Substitutions in an antibody Fv against a Vibrio transcriptional regulator

The target is a helix-turn-helix transcriptional regulator from Vibrio.

Target sequence: MNNINQPAKTNHQQTVQRLLTYSDVCEITNRSRKTIWAKVQNNSFPRPVKQGNRTVGWRQSDIELWINSNIGGSANA

Starting Fv, numbered sequentially along each chain: VH: QVQLVQSGAEVKKPGASVKVSCKASGYDIFQSWSHWVRQAPGQGLEWMGYILPAFDNTKYNEKFKGKATMTSDTSASTAYMELSSLRSDDTAVYYCARAELLFPYLLDYWGQGTTVTVSS VL: DIVMTQSPSTLSASVGDRVTITCKASQSIRTRLAWYQQKPGKAPKLLISDASTLQSGVPSRFSGSGSGTEFTLTISSLQPDDFATYFCQQTRSSPYTFGQGTKLEIK

Here is the predicted structure of the unmutated complex.
């Protein structure tokens, strides 16, 4: 029974933060993969974690920082 | 504490519309996903769509495009879903649910549900 | 759309029993699966995310496993509070479809 009286925080355990995929980031930001890729190239979006040439994903903290800098601003337009 | 409180039950005639509200407290709906899920009598759950105000991000399950319109009023901490051109098969309980910003798909808090009954 | 199929549709069991509910996806969803519990007249409650991660406050008798297309929810020793309907939901891609549900009834 646990729609519990906790502050607004996640209900799942986070002992190891998994990387956010391209798909996750595109859904969160409401942007295409092409747009996210272009923003990485021009340094207007956090650089992803890579394995060789392949993008593995993004650190949650990097995405949170970017979101906090971009919420409500014209940067999303 | 996180809480979602929905508007009360509605009885409507075919062809009418209804707007269900979902008042959130204990968190900022601007940076959270508000999902809508329906459950017809004796049936399972159907995902209808979500809204994330921070990025003006609204997505509908194609099944409900044209039927449902999702909006929010962040100053009132309230999400809305309007159903138009109601038919008897729109009779269901409608739930709102929250997801945290980085996990758009994990519905960790739910409203109590709003019963919409469409009778001919 | 990814179709989620649960089995069985109804399961009768006694307090203390070990029960298993299966959920199959029409295509691979890797580990992007959640389990919900719903009691009559109540909203669903999130139990498990990412196939196997127990949500805070959920009793340890609940566990989930699986990847790809086949997943299970297990209750190791059924308690009276566990009689409910259980739904899986794929969280891989929208529309985030649910299984049809499994009703767990007292025998």
């Amino acid at each position: 029974m646990n729609n519990i009286n906790q502050p607004a925080k996640t209900n799942h355990q986070q002992t190891v933060q998994r990387l956010l995929t391209y798909s996750d980031v595109c859904e969160i930001t409401n942007r295409s993969r092409k747009t996210i890729w272009a923003k990485v190239q021009n340094n207007s979006f956090p650089r992803p974690v890579k394995q060789g040439n392949r993008t593995v994903g993004w650190r949650q903290s990097d995405i949170e920082l970017w979101i906090n800098s971009n919420i409500g601003g014209s940067a999303n337009a | 504490q996180v809480q979602l409180v929905q508007s009360g039950a509605e009885v409507k005639k075919p062809g009418a519309s209804v707007k269900v509200s979902c008042k959130a407290s204990g968190y900022d709906i601007f940076q959270s996903w508000s999902h809508w899920v329906r459950q017809a009598p004796g049936q399972g759950l159907e995902w209808m769509g979500y809204i994330l105000p921070a990025f003006d991000n609204t997505k509908y399950n194609e099944k409900f495009k044209g039927k449902a319109t999702m909006t929010s009023d962040t100053s009132a901490s309230t999400a809305y879903m309007e159903l138009s051109s109601l038919r008897s098969d729109d009779t269901a309980v409608y739930y709102c649910a929250r997801a945290e910003l980085l996990f758009p798909y994990l519905l960790d808090y739910w409203g109590q549900g709003t019963t919409v009954t469409v009778s001919s | 759309d990814i179709v989620m199929t649960q089995s069985p549709s109804t399961l009768s069991a006694s307090v203390g029993d070990r029960v298993t509910i299966t959920c199959k996806a029409s295509q691979s969803i890797r580990t992007r699966l959640a389990w919900y519990q719903q009691k009559p007249g109540k909203a669903p409650k999130l139990l498990i995310s990412d196939a196997s991660t127990l949500q805070s406050g959920v009793p340890s008798r609940f566990s989930g496993s699986g990847s790809g297309t086949e997943f299970t929810l297990t209750i190791s020793s059924l308690q009276p509070d566990d009689f409910a309907t259980y739904f899986c939901q794929q969280t891989r891609s929208s529309p985030y479809t649910f299984g049809q549900g499994t009703k767990l009834e007292i025998k």

All structures and binding changes described here are computed, not measured.

Step 1 is H:Q31Y, in CDR-H1 (H: and L: mark the antibody's heavy and light chains; target residues have no prefix). The glutamine rests against I71. Judged against the starting design, the variant's predicted hold is firmer. The pose shifts, and the tyrosine meets I67 and hydrogen-bonds to the backbone of I71 and G73. It probably helps by offering both a ring for the hydrophobic surface and a hydroxyl for the nearby backbone. The substitution is kept.

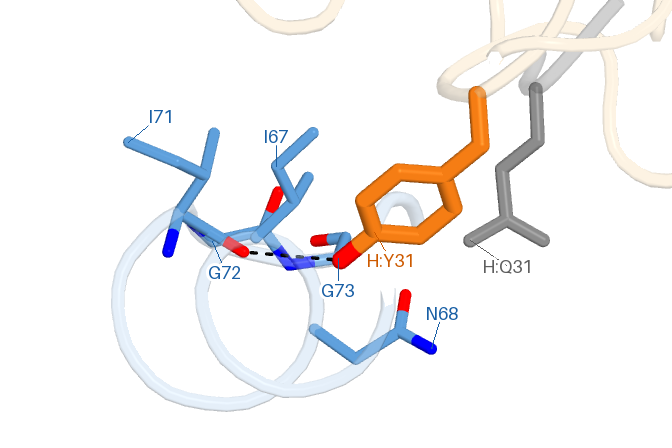
H:Q31Y beside I67, I71 and G73, with the old side chain gray, the new one orange and target residues blue. Here and below, any dashes link polar atoms that lie close in one sampled model; the text follows the consensus of the predictions, so the two can differ.

Step 2 is H:F30I/L:R32L/L:Y96D. H:F30 touches G72, L:R32 forms a salt bridge with D24 near the like-charged R18, and L:Y96 hydrogen-bonds to E27. If you make these substitutions, predicted binding falls far below that of the best design so far. The complex cannot be modelled reliably, so any explanation is tentative, but removing the partner of D24 and placing an acid near E27 both look costly.

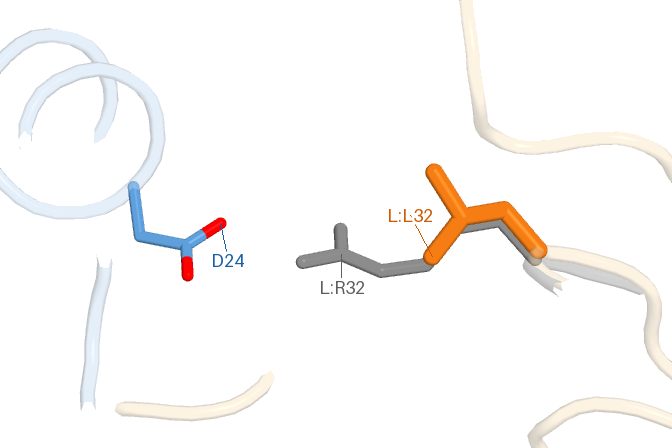
L:R32L near D24, with the variant laid onto the earlier pose.

Step 3 is H:L52Q/H:A54L, in CDR-H2, where the leucine only grazes I28 and the alanine only grazes I71. Affinity is estimated to be higher than that of the best design so far. In a shifted pose, H:Q52 hydrogen-bonds to the I28 backbone and H:L54 lies against I71. The backbones of H:F55 and H:D56 gain hydrogen bonds to N30, though H:Y31 loses I67 and its bond to I71. Either new side chain could account for the gain, and both are carried forward.

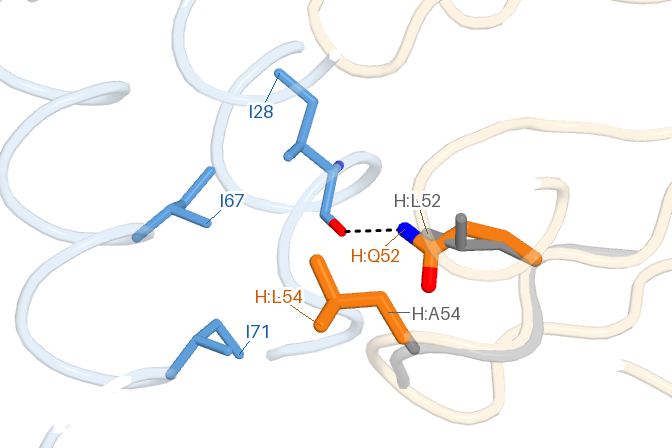
H:L52Q/H:A54L near I28, I67 and I71, with the old binder laid onto the new pose.

Step 4, L:R32D, reverses the charge of the CDR-L1 residue paired with D24. Judged against the best design so far, the modelled hold is far looser. The pose moves, and the aspartate finds no lasting contact. An acid might seem a good match for nearby R18, but the result suggests that pairing with D24 matters more here.

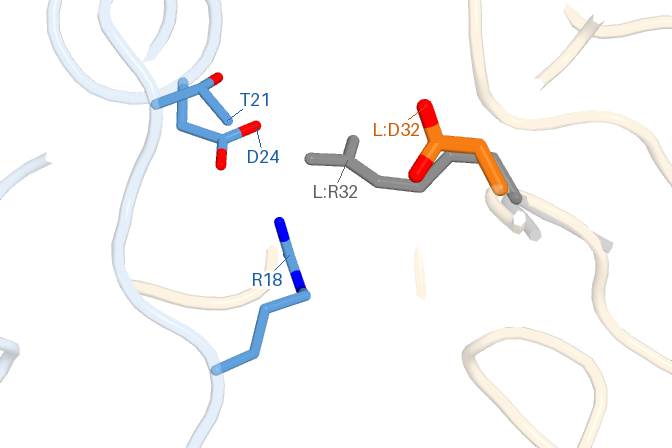
L:R32D with R18, T21 and D24.

Step 5 is H:L54I/L:R32F, changing the leucine against I71 and the arginine paired with D24. With these substitutions, predicted binding goes down. The isoleucine still meets I71, but the phenylalanine only brushes R18, and H:F55 leaves I28 as the pose shifts. The missing salt bridge is a likely cause, although the isoleucine may contribute.

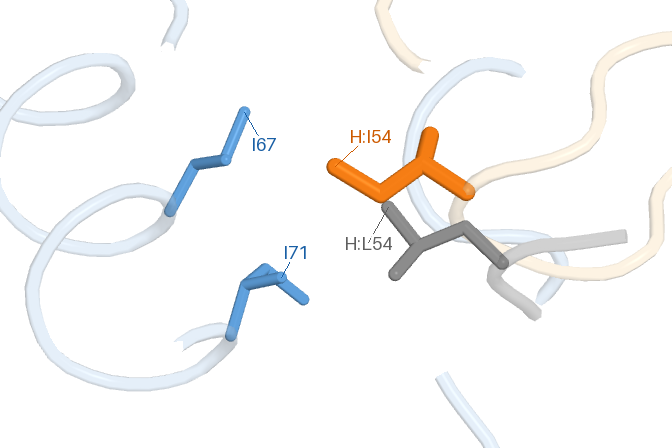
H:L54I beside I67 and I71.

Step 6, H:F103S, removes a CDR-H3 ring that lies against Q60. Estimated affinity is close to that of the best design so far. The serine hardly reaches R18, while E27 gains a salt bridge with H:K59 and trades contact with H:P104 for H:Y105. The ring appears dispensable, but the variant is not adopted.

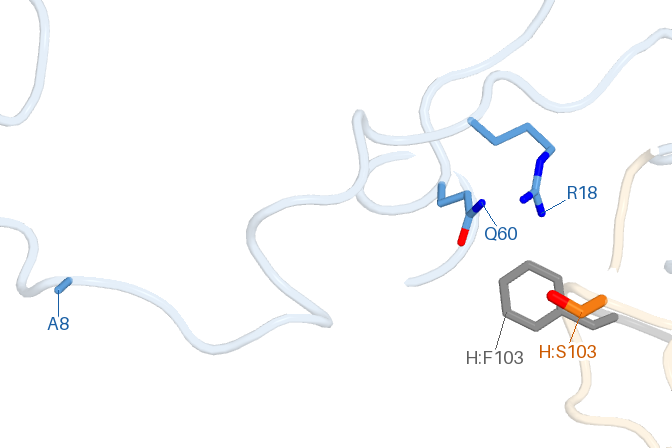
H:F103S with A8, R18 and Q60.

Step 7 is H:Y31V/H:N57L/L:L54H. H:Y31 rests on I71, H:N57 touches N30 and hydrogen-bonds to the E27 backbone, and L:L54 has no regular target contact. The computed hold is far looser than that of the best design so far. No dependable pose emerges. A leucine side chain cannot make the asparagine's hydrogen bond, and valine has less reach than tyrosine, but their effects cannot be separated.

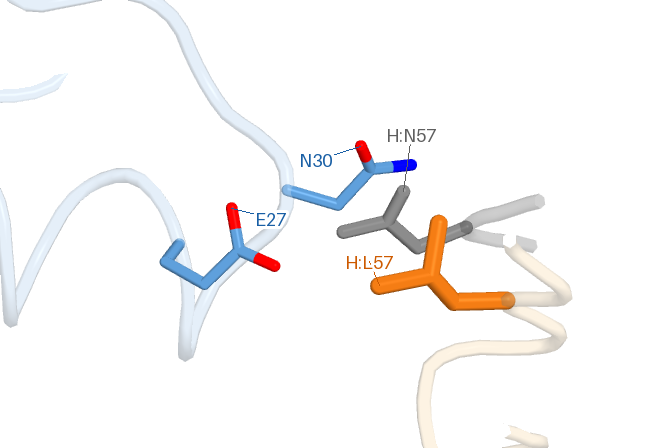
H:N57L near E27 and N30.

Step 8, H:L102F, enlarges a CDR-H3 residue nestled among L20, I28, Q60 and E64. If you make this substitution, predicted binding stays put. The ring reaches I63 and I67 but leaves I28. Its backbone hydrogen-bonds to R18, which loses a salt bridge with L:D50. Gains and losses plausibly cancel, and the leucine stays.

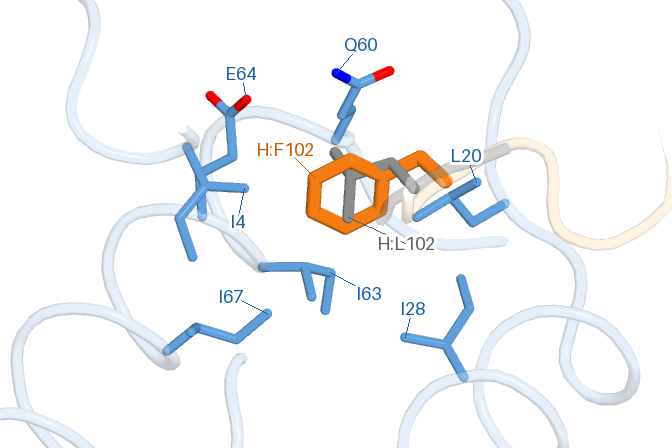
H:L102F among L20, I28, Q60, I63, E64 and I67.

Step 9 is H:D28N/H:W33F/L:R32Y. H:D28 has no stable contact, H:W33 lies across E27 and I28, and L:R32 pairs with D24. Affinity is estimated to be far lower than that of the best design so far. The binder's placement is too uncertain to read contacts from. Losing the arginine's charge and shrinking the tryptophan are both plausible causes.

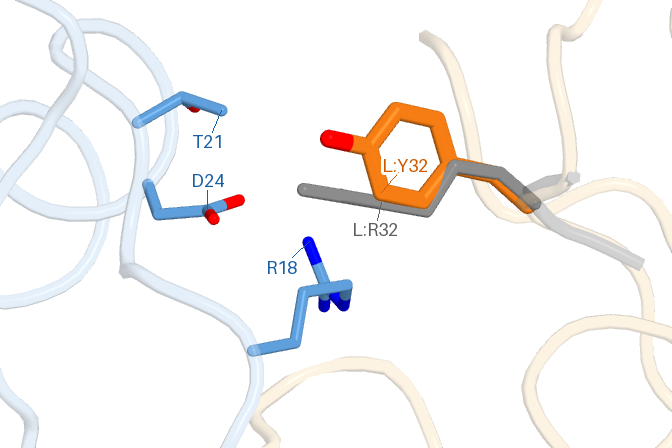
L:R32Y near R18, T21 and D24, with the variant laid onto the earlier pose.

Step 10, H:W33F/H:E100D, changes the tryptophan over E27 and I28 and a CDR-H3 glutamate with no persistent contact. Against the best design so far, the predicted hold is far looser. H:F33 keeps E27 but loses I28, H:D100 grazes K9, and H:L102 comes away from L20 and Q60. The smaller ring may cover the helix less well, though the shorter acid could also disturb CDR-H3.

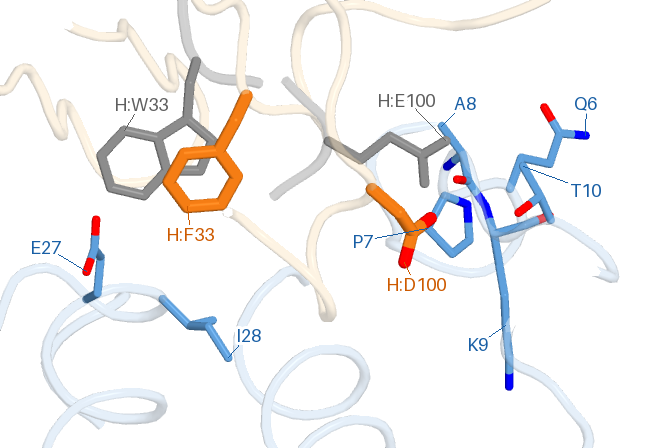
H:W33F/H:E100D with K9, E27 and I28.

Step 11, H:G26M/H:Y27R, alters CDR-H1 residues that make no consistent contact with the target. With this pair, computed binding goes down sharply. Neither new residue engages the target, yet the pose shifts and H:Y50 and H:P104 lose their packing against E27. Direct contacts at the substituted positions do not explain this; the glycine and tyrosine may support the loop's shape.

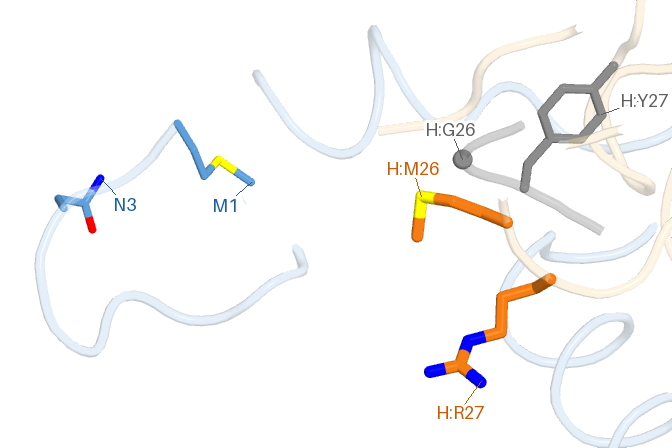
H:G26M/H:Y27R with M1 and N3.

Step 12 is H:E100R/H:F103S/H:Y105G, all in CDR-H3. The glutamate has no regular partner, the phenylalanine touches Q60, and the tyrosine skims D24. Estimated affinity is higher than that of the best design so far. The pose shifts, H:R100 meets A77, the serine and glycine make no lasting contact, and H:P104 leaves I28. These contacts hardly explain the gain. Since H:F103S alone changes little, the other substitutions or the combination probably matter. All three are carried forward.

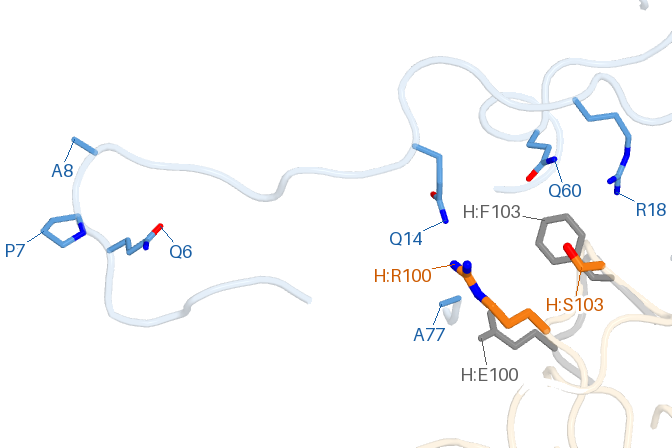
H:E100R/H:F103S with R18, Q60 and A77.

Step 13, L:S94R, replaces a CDR-L3 serine that just reaches E27. Judged against the best design so far, the modelled hold is neither firmer nor looser. The arginine forms a salt bridge with E27, but the cost of ordering and desolvating a long charged side chain may offset it. The serine is retained.

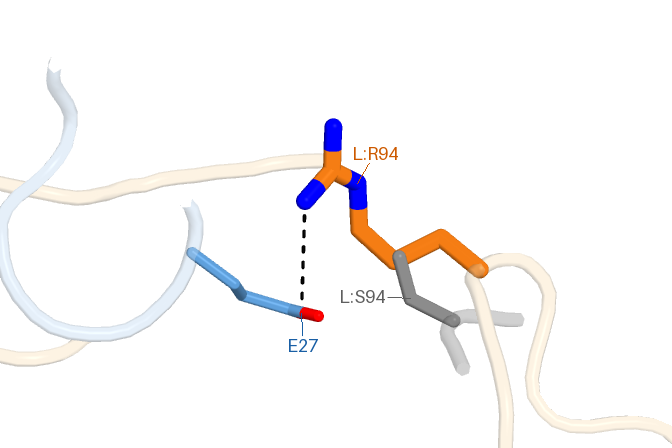
L:S94R beside E27.

Step 14 is H:Y31T/H:L102S. The tyrosine now touches I71 and hydrogen-bonds to S74, while the leucine sits among L20, I28, Q60 and E64. If you make both substitutions, predicted binding goes down. In a shifted pose, the threonine only brushes I71. The serine keeps L20 and Q60, hydrogen-bonding to the latter, but loses I28 and E64. Both smaller residues probably bury less hydrophobic surface.

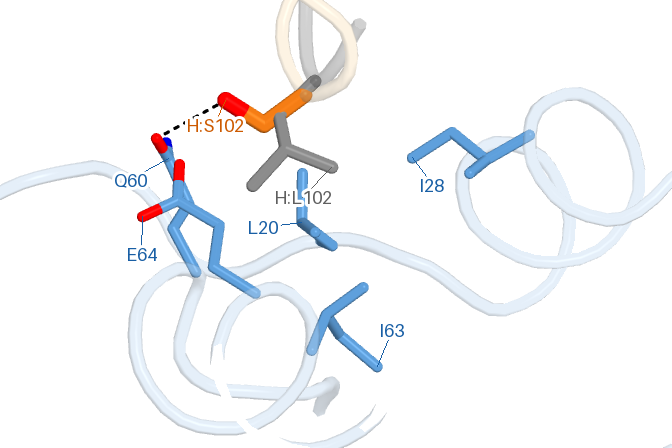
H:L102S among L20, I28, Q60 and E64.

Step 15 is H:F55L. This CDR-H2 phenylalanine contacts I28, T29, W66 and I71, and its backbone hydrogen-bonds to N30. Affinity is estimated to be far lower than that of the best design so far. Leucine retains only I28 and I71, the pose moves, and the hydrogen bonds from H:Q52 to I28 and H:D56 to N30 disappear. The ring seems to seat the surrounding loop.

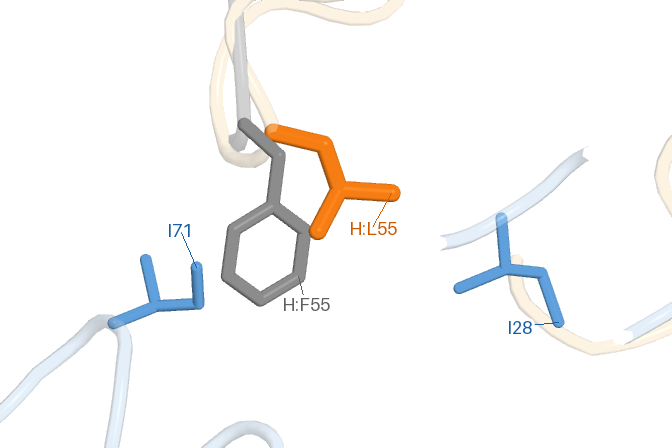
H:F55L near I28 and I71, with the old binder laid onto the new pose.

Step 16, H:S103T, adds a methyl group to a serine with no settled contact. The predicted hold is about as firm as that of the best design so far. Threonine finds no partner either, consistent with a tolerant position, and the serine stays.

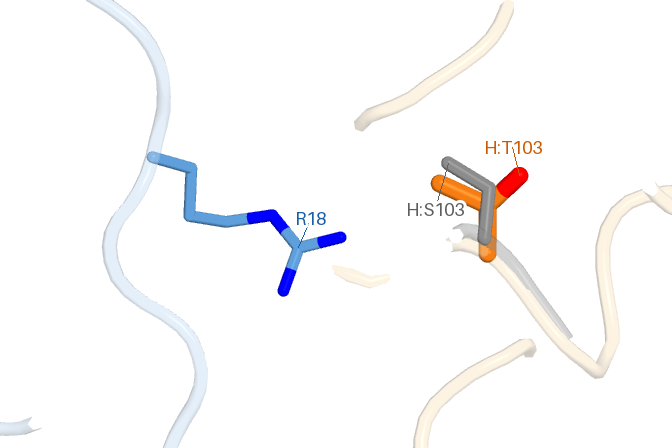
H:S103T near R18.

Step 17, H:F55I, replaces the ring that spans I28, T29, W66 and I71. With this substitution, computed binding drops steeply. Isoleucine keeps I28 and T29 but misses W66 and I71, and the shifted pose again lacks the H:Q52 and H:D56 hydrogen bonds. Together with the leucine result, this suggests that hydrophobicity is not enough without the ring's size and flat shape.

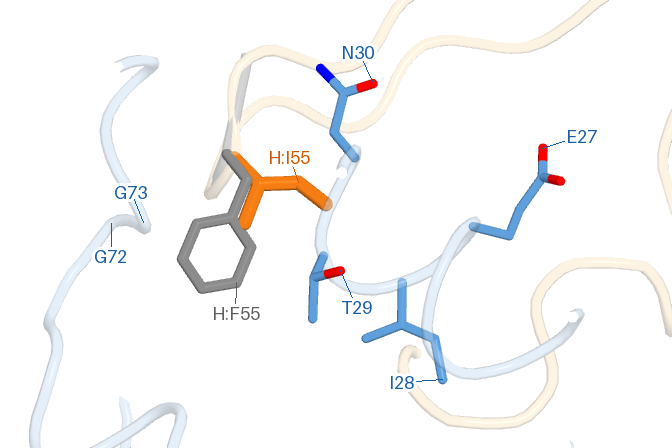
H:F55I near I28, T29 and N30, with the old binder laid onto the new pose.

The best design overall is that of step 12, carrying H:Q31Y/H:L52Q/H:A54L/H:E100R/H:F103S/H:Y105G. It is predicted to bind far better than the starting design, and its interface is modelled with confidence.

Final sequence: VH: QVQLVQSGAEVKKPGASVKVSCKASGYDIFYSWSHWVRQAPGQGLEWMGYIQPLFDNTKYNEKFKGKATMTSDTSASTAYMELSSLRSDDTAVYYCARARLLSPGLLDYWGQGTTVTVSS VL: DIVMTQSPSTLSASVGDRVTITCKASQSIRTRLAWYQQKPGKAPKLLISDASTLQSGVPSRFSGSGSGTEFTLTISSLQPDDFATYFCQQTRSSPYTFGQGTKLEIK

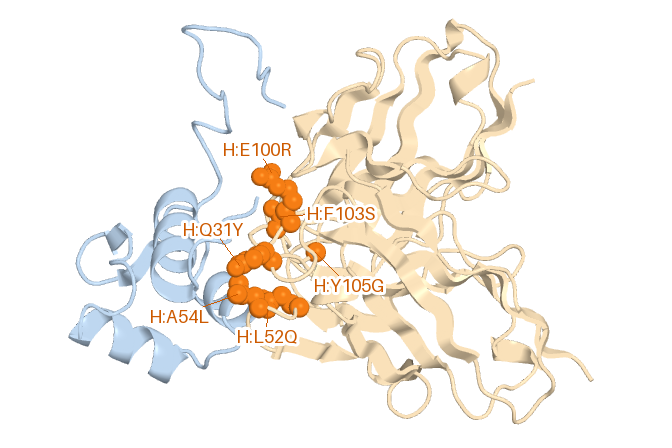
The whole final complex, with the target pale blue, the binder pale orange and side chains that differ from the start as orange spheres.

The predictions favor a binder that covers the target's hydrophobic helical surface, around I28, W66 and I71, with large side chains. Single substitutions support phenylalanine at H:55 and tyrosine at H:31. Combined ones point, less directly, to tryptophan at H:33 and leucine at H:54. H:102 accepts leucine or phenylalanine against L20, Q60 and E64.

Around that surface, the predictions favor well-placed polar partners, most clearly arginine at L:32 for D24. In the final model, H:Y50 and L:Y96 hydrogen-bond to E27, H:Q52 and H:N57 to the backbone of I28 and E27 respectively, and L:D50 pairs with R18. Arginine at H:100 with small residues at H:103 and H:105 is favored as a set, while an extra salt bridge from L:94 brings no clear predicted gain. The changes to avoid are replacing the H:55 ring with an aliphatic side chain, removing the positive charge at L:32, shrinking the residues over the hydrophobic surface, and replacing H:G26 and H:Y27 together, even though neither holds the target directly.